The starting design was an 84-residue minibinder modelled against an ASCH domain-containing protein from Parachlamydiales. All structures and outcomes described here came from comparing computational predictions, and none was measured.

Target sequence: MATFNIHCDDPWFSYIRQGVKPVEGRKKTHSYKRIQVGDNINFSNGTDSFMAKVTEIREYDTIEQYLEDVTLEKALPGIATLEEALGIYYQWSPKEKISQYGFLGIFIHPV

Starting binder sequence: NEYGKPLETKAMTAAQLKARIDYFKAQGASDEALAYLAEDGILDMKDEYEEMKESGNPNRYVYVHLFEDKDGKIQALGVTNPAQ

Folding the sequences together gives this model.
Amino acid sequence: MATFNIHCDDPWFSYIRQGVKPVEGRKKTHSYKRIQVGDNINFSNGTDSFMAKVTEIREYDTIEQYLEDVTLEKALPGIATLEEALGIYYQWSPKEKISQYGFLGIFIHPV
Amino acid sequence: NEYGKPLETKAMTAAQLKARIDYFKAQGASDEALAYLAEDGILDMKDEYEEMKESGNPNRYVYVHLFEDKDGKIQALGVTNPAQ
């Protein structure tokens, strides 16, 4: 059992803590590919933090496949369209880099 | 905590991240479990550094999660982009 750290801005931080956002989508980076069911994640927004347990890991080739599988409502509560959701994810990593890594749906339950 | 004493999460620019990458590579890890996490953390920091340079935005930053291990060495547990 390992513990990983993820920084998460509001509103996503709060939605995860409340159980409204049960899945976190992340590029399959070197550290994140190690996350297993039963591991813990410490989510932080810079001033506050909480622990969550990983309940399921799903892997995808694209963010589109991730959003179709888990639904937009669960992935990014309050975001109305796929185009808007993709803009949020592609802000920090281009589509080509995400394709090189793969993409993870990390299901979590706050503890 | 299981790795040592957590430090505040630091927002870093590309230049600060580059300096941290060099520091962590030279330092090494205190034990086998930390070596495993440090290696992946260094690789993640290198990849993020290159993406930050490619962005063309000198004010772009990432969050680096740091801790002080039981031997007093500063280690990185991961890198998180700010907009998630």

The binder's second helix lay along target His30, Ser31 and Arg34, which it met through Tyr36, Asp40, Leu43 and Asp44. Further along, Asp47 and Glu51 reached target Tyr101, Lys27 and Ser93. The binder's strands set Tyr63, His65 and Thr80 against the target strand running from Asn5 to His7, while binder Arg60 and the C-terminal tail gathered around target Trp92. Each mutant was made from the best design so far and compared with it.

The first mutant was Y3F/Q84R. Binder Tyr3 had only grazed target Ala2 and Thr3, and Gln84 had rested against target Arg26. The pair seemed to hurt predicted binding severely and was set aside. No reliable complex was obtained, and the two effects could not be separated.

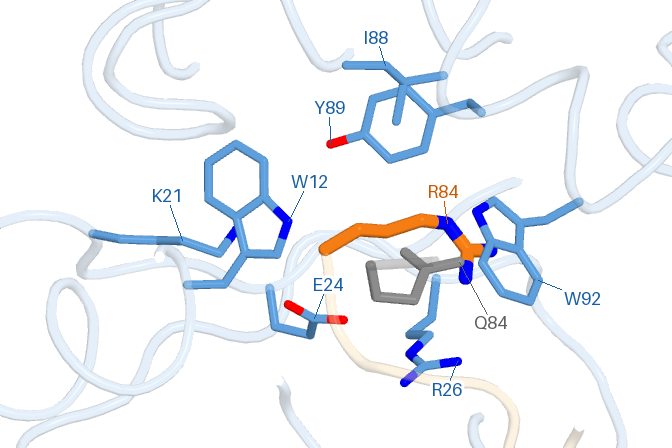
Q84R is shown near target Trp12, Arg26 and Tyr89, with the old side chain gray, the new one orange and target residues blue. Each close-up shows one of several predicted models, with close polar atoms joined by dashes; the text goes by what most predictions agree on, which may be fewer bonds.

V79Y/N81D altered binder Val79, which had lightly brushed target Tyr32, and Asn81, which had lain against target Trp92. Once these changes were made, the predicted interaction was undermined, and neither was kept. The binder could not be placed with confidence. Added bulk or a new negative charge may have been responsible.

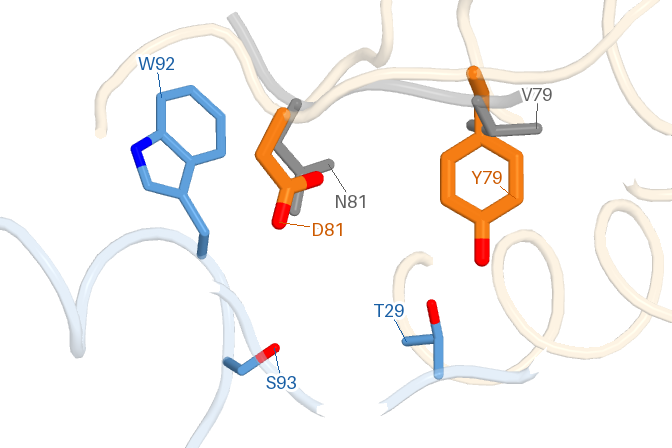
V79Y/N81D is shown with target Thr29, Trp92 and Ser93.

Y3F was next made alone, removing a hydroxyl from the ring that skirted target Ala2 and Thr3. For this binder, it was predicted to be roughly binding-neutral and was not retained. Phe3 made no consistent contact, as suited a peripheral position. Salt bridges appeared from binder Glu48 and Glu54 to target Lys27 and Lys97, without evident benefit.

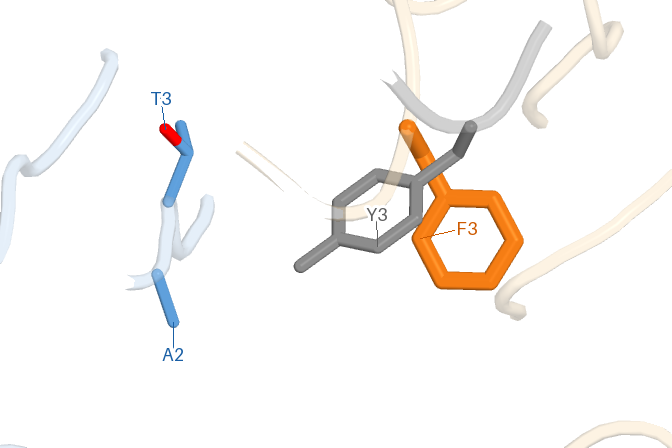
Y3F is shown beside target Ala2 and Thr3.

In Y36F/E51D/N81E, binder Tyr36 had hydrogen-bonded to target Arg34, Glu51 had engaged target Lys27, Ser93 and Lys97, and Asn81 had touched target Trp92. The combination appeared to hurt modelled binding badly and was dropped. No dependable arrangement emerged, although aspartate may have been too short to reach the partners of Glu51.

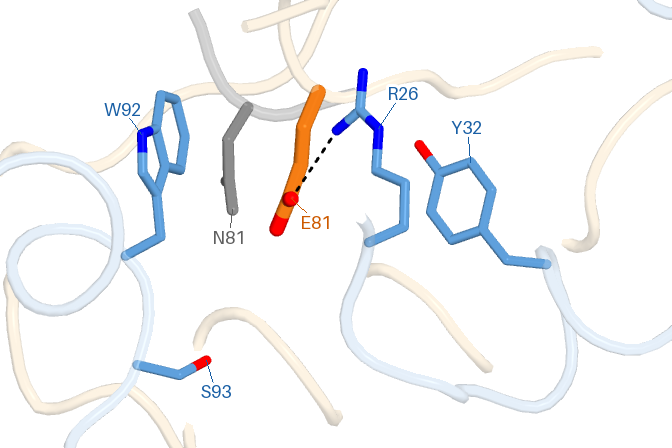
N81E is shown with target Arg26, Tyr32 and Trp92.

D40H/H65T replaced binder Asp40, which had touched target His30 and formed a salt bridge with Arg34, and binder His65, which had covered target Asn5 to His7. The outcome for predicted binding was a steep decline, so the starting design stood. The pose was unresolved, perhaps because two separate patches were disturbed at once.

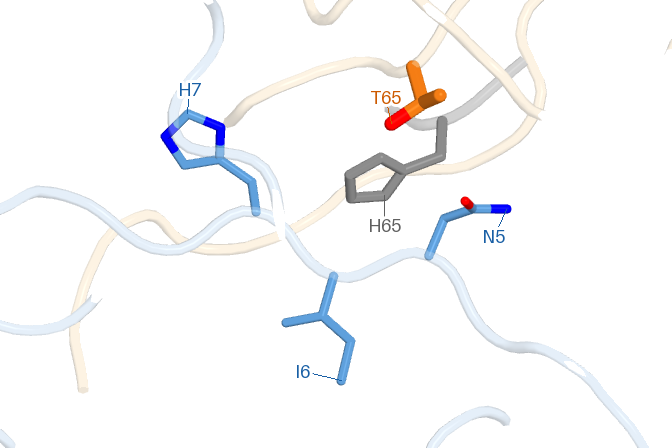
H65T is shown against target Asn5, Ile6 and His7.

Q84R was then made alone, at the binder terminus that leaned on target Arg26. This variant was expected to bind far less avidly than the best design so far and was rejected. It yielded no trustworthy pose. Repulsion between the arginines was a plausible cause, and this change could by itself have accounted for the first mutant's result.

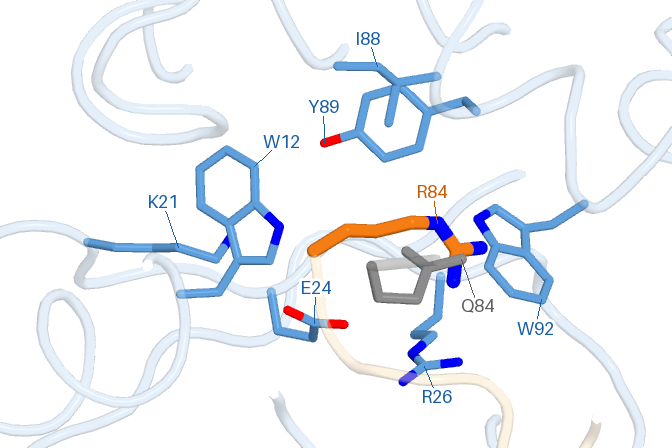
Q84R is shown among target Lys21, Glu24, Arg26 and Tyr89.

E51L replaced the binder glutamate that had paired with target Lys27, hydrogen-bonded to Ser93 and touched Lys97. It seemed to hurt predicted binding greatly and was discarded. The complex was left uncertain, but leucine could supply neither charge nor a side-chain hydrogen bond, which suggested that this lysine-rich patch needed a carboxylate.

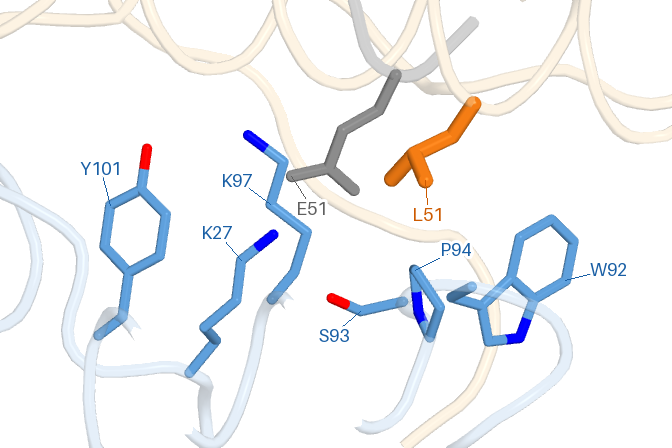
E51L is shown with target Lys27, Ser93 and Lys97.

In D47I/Y61K/Q84R, binder Asp47 had hydrogen-bonded to target His30 and Tyr101, Tyr61 had scarcely reached target Trp92, and Gln84 had met target Arg26. With these changes made, the predicted interaction was greatly strengthened, and all three were carried forward. Ile47 nestled against target Thr29 and Tyr101, while Lys61 stayed marginal. Arg84 lay on target Tyr89, though close to the like charge of Arg26. Since Q84R alone had been harmful, nonpolar packing by Ile47 was a likely source of the gain, but no mutant isolated it.

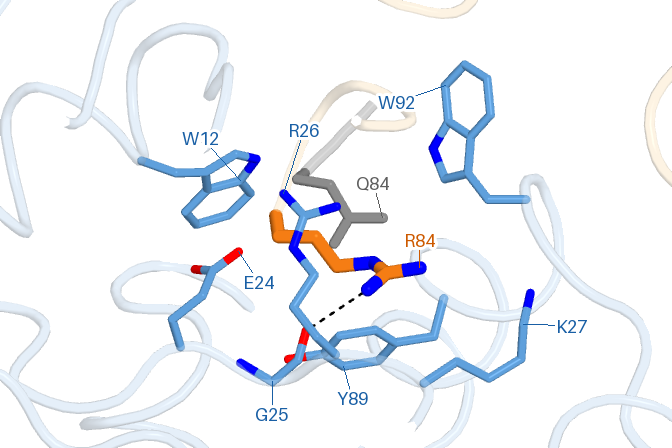
Q84R is shown with target Gly25, Arg26 and Tyr89.

R20A/G41T changed binder Arg20, a first-helix residue without a consistent target contact, and Gly41, at the edge of target Ser31. For this binder, the pair was predicted to help binding, and both were kept. Neither position gained a contact, although binder Tyr36 settled against target Arg34. The contacts explained little, but replacing glycine may have steadied the second helix.

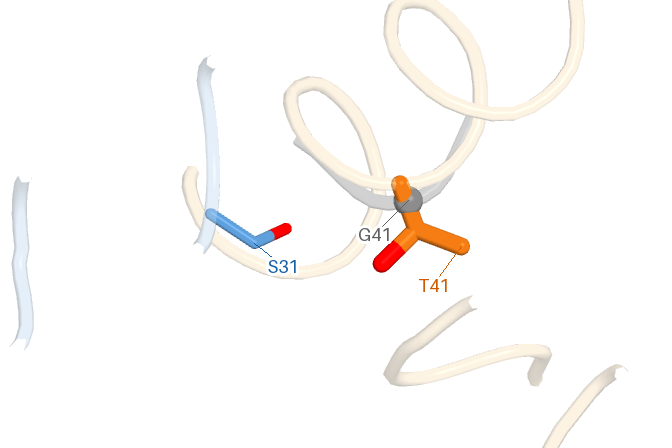
G41T is shown beside target Ser31.

H65F replaced the binder histidine that lay over target Asn5 to His7 and now hydrogen-bonded to the Asn5 backbone. It appeared to hurt computed binding markedly and was not kept. Phe65 covered the same residues and reached target Ser44, but its ring could not form the hydrogen bond. Elsewhere, binder Thr80 gained hydrogen bonds to target Arg26 and Tyr32, and binder Asn81 lost its side-chain bond to that arginine. The histidine's polar link probably mattered more than extra packing.

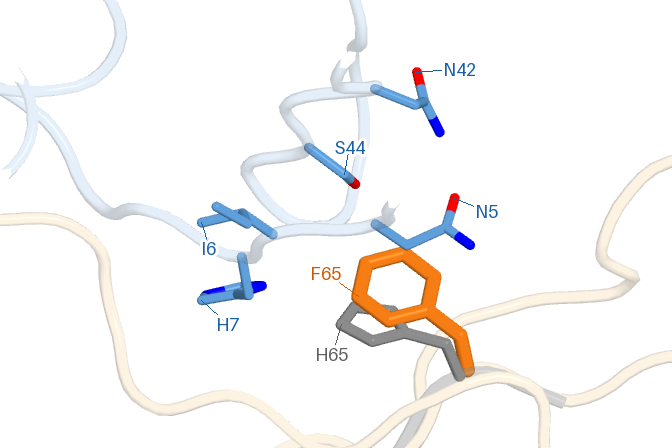
H65F is shown with target Asn5, Ile6, His7 and Ser44.

In D40F/D44N/R84M, binder Asp40 had paired with target Arg34, Asp44 had hydrogen-bonded to the backbone and side chains of target His30 and Ser31, and Arg84 had contacted target Gly25, Arg26 and Tyr89. The result was a sharp fall in predicted binding, and the mutant was dropped. No convincing complex formed, possibly because two acids facing the target helix were removed together.

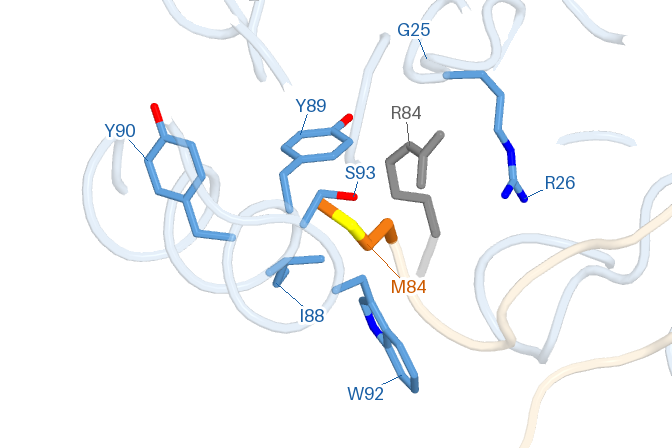
R84M is overlaid on the earlier design's pose, near target Gly25, Arg26 and Tyr89.

K61M/V79F/N81V involved binder Lys61 and Val79, on the fringes of target Trp92 and Tyr32, and binder Asn81, which had hydrogen-bonded to target Arg26 and touched Trp92. The variant was expected to bind much less avidly than the best design so far, which stayed unchanged. Met61 and Phe79 remained marginal, while Val81 kept only the backbone bond to target Arg26. Loss of the asparagine's side-chain contacts was the simplest explanation.

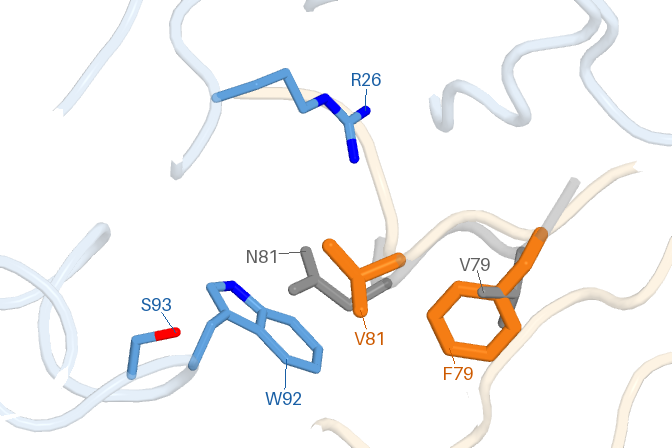
V79F/N81V is shown with target Arg26, Trp92 and Ser93.

D44S/A83K altered binder Asp44, which had engaged target Thr29 to Ser31, and Ala83, which had rested on target Trp92. The pair seemed to hurt predicted binding severely and was set aside. Ser44 kept the hydrogen bonds to the target backbone and Ser31, but lost the packing and the bond to the His30 side chain. Lys83 still met target Trp92, while binder Asn81 lost its side-chain bond to target Arg26. A short, neutral serine probably replaced aspartate only in part, though the lysine may also have disturbed the tail.

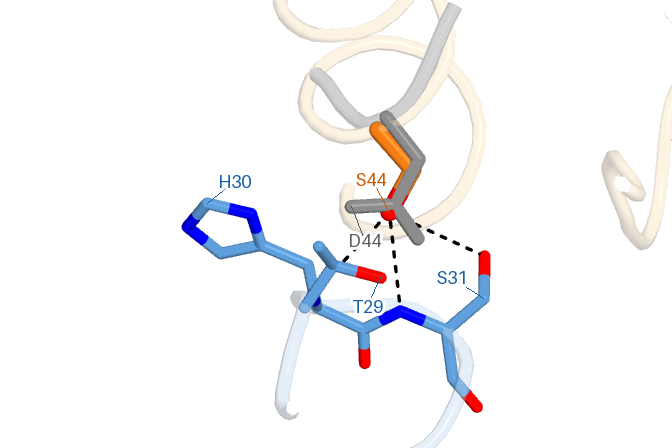
D44S is shown against target Thr29, His30 and Ser31.

In E50W/R60I/T80K, binder Glu50 had formed a salt bridge with target Lys97. Binder Arg60 had hydrogen-bonded to the target backbone at Gln91 and Trp92, as had binder Thr80 at target His7. Once these changes were made, the modelled interaction was badly undermined, and none was kept. The binder's placement was uncertain, and any of these lost polar links might have contributed.

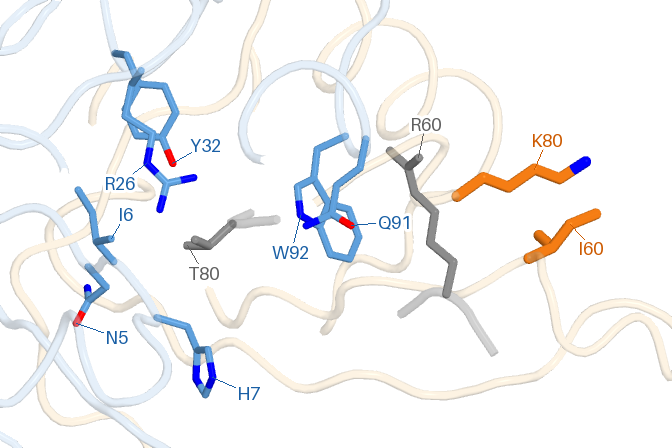
R60I/T80K is overlaid on the earlier design's pose, near target His7, Gln91 and Trp92.

L43R/D44G/E51R changed binder Leu43 and Asp44, both against target His30, and binder Glu51, the partner of target Lys27. For this binder, the set was predicted to hinder binding strongly and was rejected. No reliable pose remained. Glycine removed the aspartate's hydrogen-bonding group, and Arg51 may have been repelled by the target lysines.

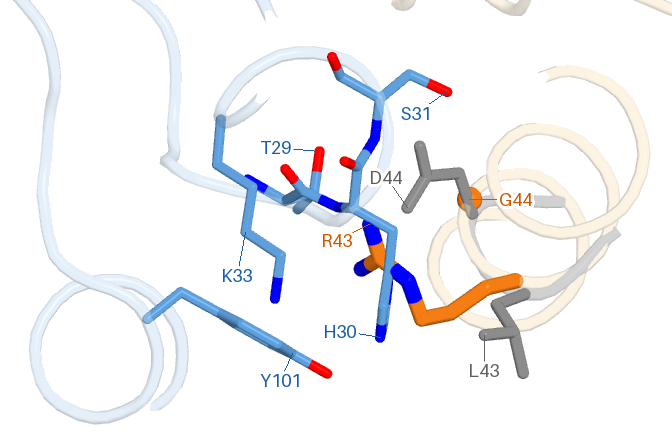
L43R/D44G is overlaid on the earlier design's pose, near target Thr29, His30 and Ser31.

R84S replaced the binder arginine that had bonded to the backbone of target Gly25 and lain against Tyr89 and the positively charged Arg26. It appeared to help predicted binding and was carried forward. Ser84 tucked against target Trp12, and its backbone hydrogen-bonded to target Lys21, Tyr89 and the Gly25 backbone. The backbone of binder Ala83 also gained a bond to target Arg26. A small, neutral side chain probably relieved repulsion and let the terminus settle in.

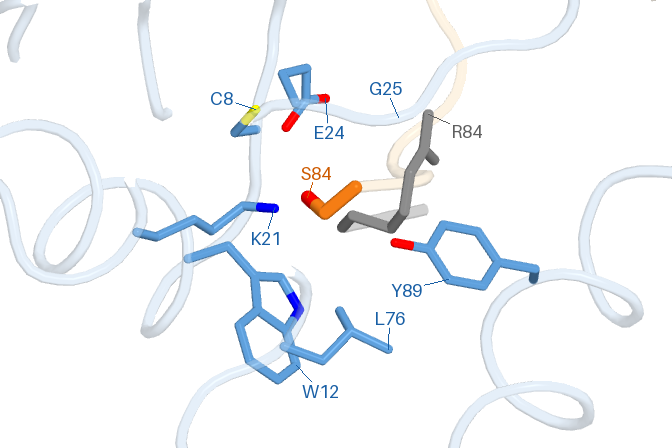
R84S is shown with target Trp12, Lys21, Gly25 and Tyr89.

D44Y exchanged the binder aspartate that hydrogen-bonded to target His30 and Ser31. The outcome for computed binding was a large decline, and the change was discarded. No confident structure of the complex resulted. A compact carboxylate suits the exposed backbone amides at the start of a helix, where a bulky tyrosine probably could not substitute.

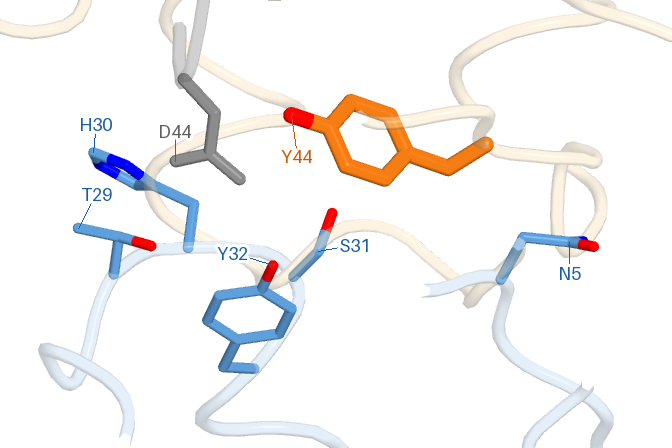
D44Y is overlaid on the earlier design's pose, near target Thr29, His30, Ser31 and Tyr32.

In P6Y/D40Q/N81E, binder Pro6 had touched target Asn5, Asp40 had met target His30 and Arg34, and Asn81 had engaged target Arg26 and Trp92. The variant was expected to bind about as well as the best design so far and was not adopted. Tyr6 stayed on target Asn5, and Gln40 kept only target His30. Glu81 formed a salt bridge with target Arg26 and a hydrogen bond to target Tyr32, which may have offset the lost pairing with Arg34.

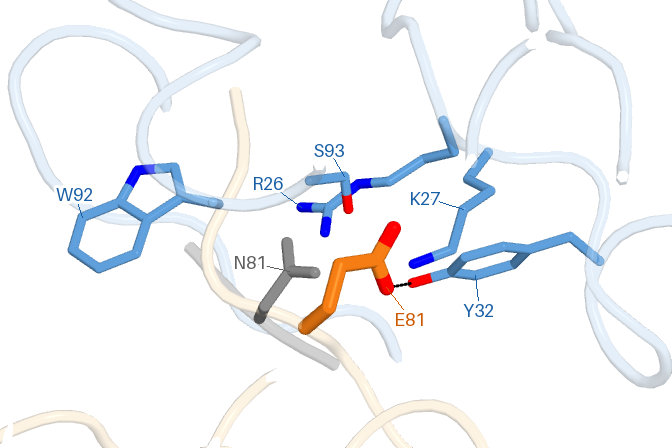
N81E is shown among target Arg26, Lys27, Tyr32 and Trp92.

The best design overall carried R20A/G41T/D47I/Y61K/Q84S relative to the start. It was predicted to bind far better, with a confidently modelled interface.

Final binder sequence: NEYGKPLETKAMTAAQLKAAIDYFKAQGASDEALAYLAEDTILDMKIEYEEMKESGNPNRKVYVHLFEDKDGKIQALGVTNPAS

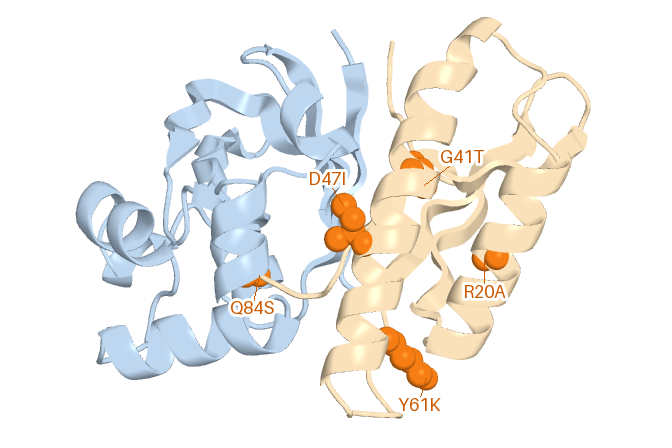
The final complex is shown with the target pale blue, the binder pale orange and side chains that differ from the start as orange spheres.

The predictions favored a binder helix with aspartate at position 44, facing target His30 and Ser31, and glutamate at 51, facing target Lys27 and Ser93. Every mutant altering either fared far worse. Isoleucine at 47 appeared to suit target Thr29 and Tyr101, although it, like binder Ala20, Thr41 and Lys61, was introduced only in combination. The salt bridge from binder Asp40 to target Arg34 seemed dispensable when other contacts compensated.

Beyond the helix, the predictions favored binder side chains that hydrogen-bonded to the target backbone: histidine at 65 and, less certainly, arginine at 60 and threonine at 80. The tail did best around target Arg26 and Trp92 with a polar residue at 81 and a small, neutral serine at 84. The predictions argued against a terminal arginine beside target Arg26, and against exchanging the polar anchors at binder positions 44, 51 and 65 for nonpolar or aromatic side chains.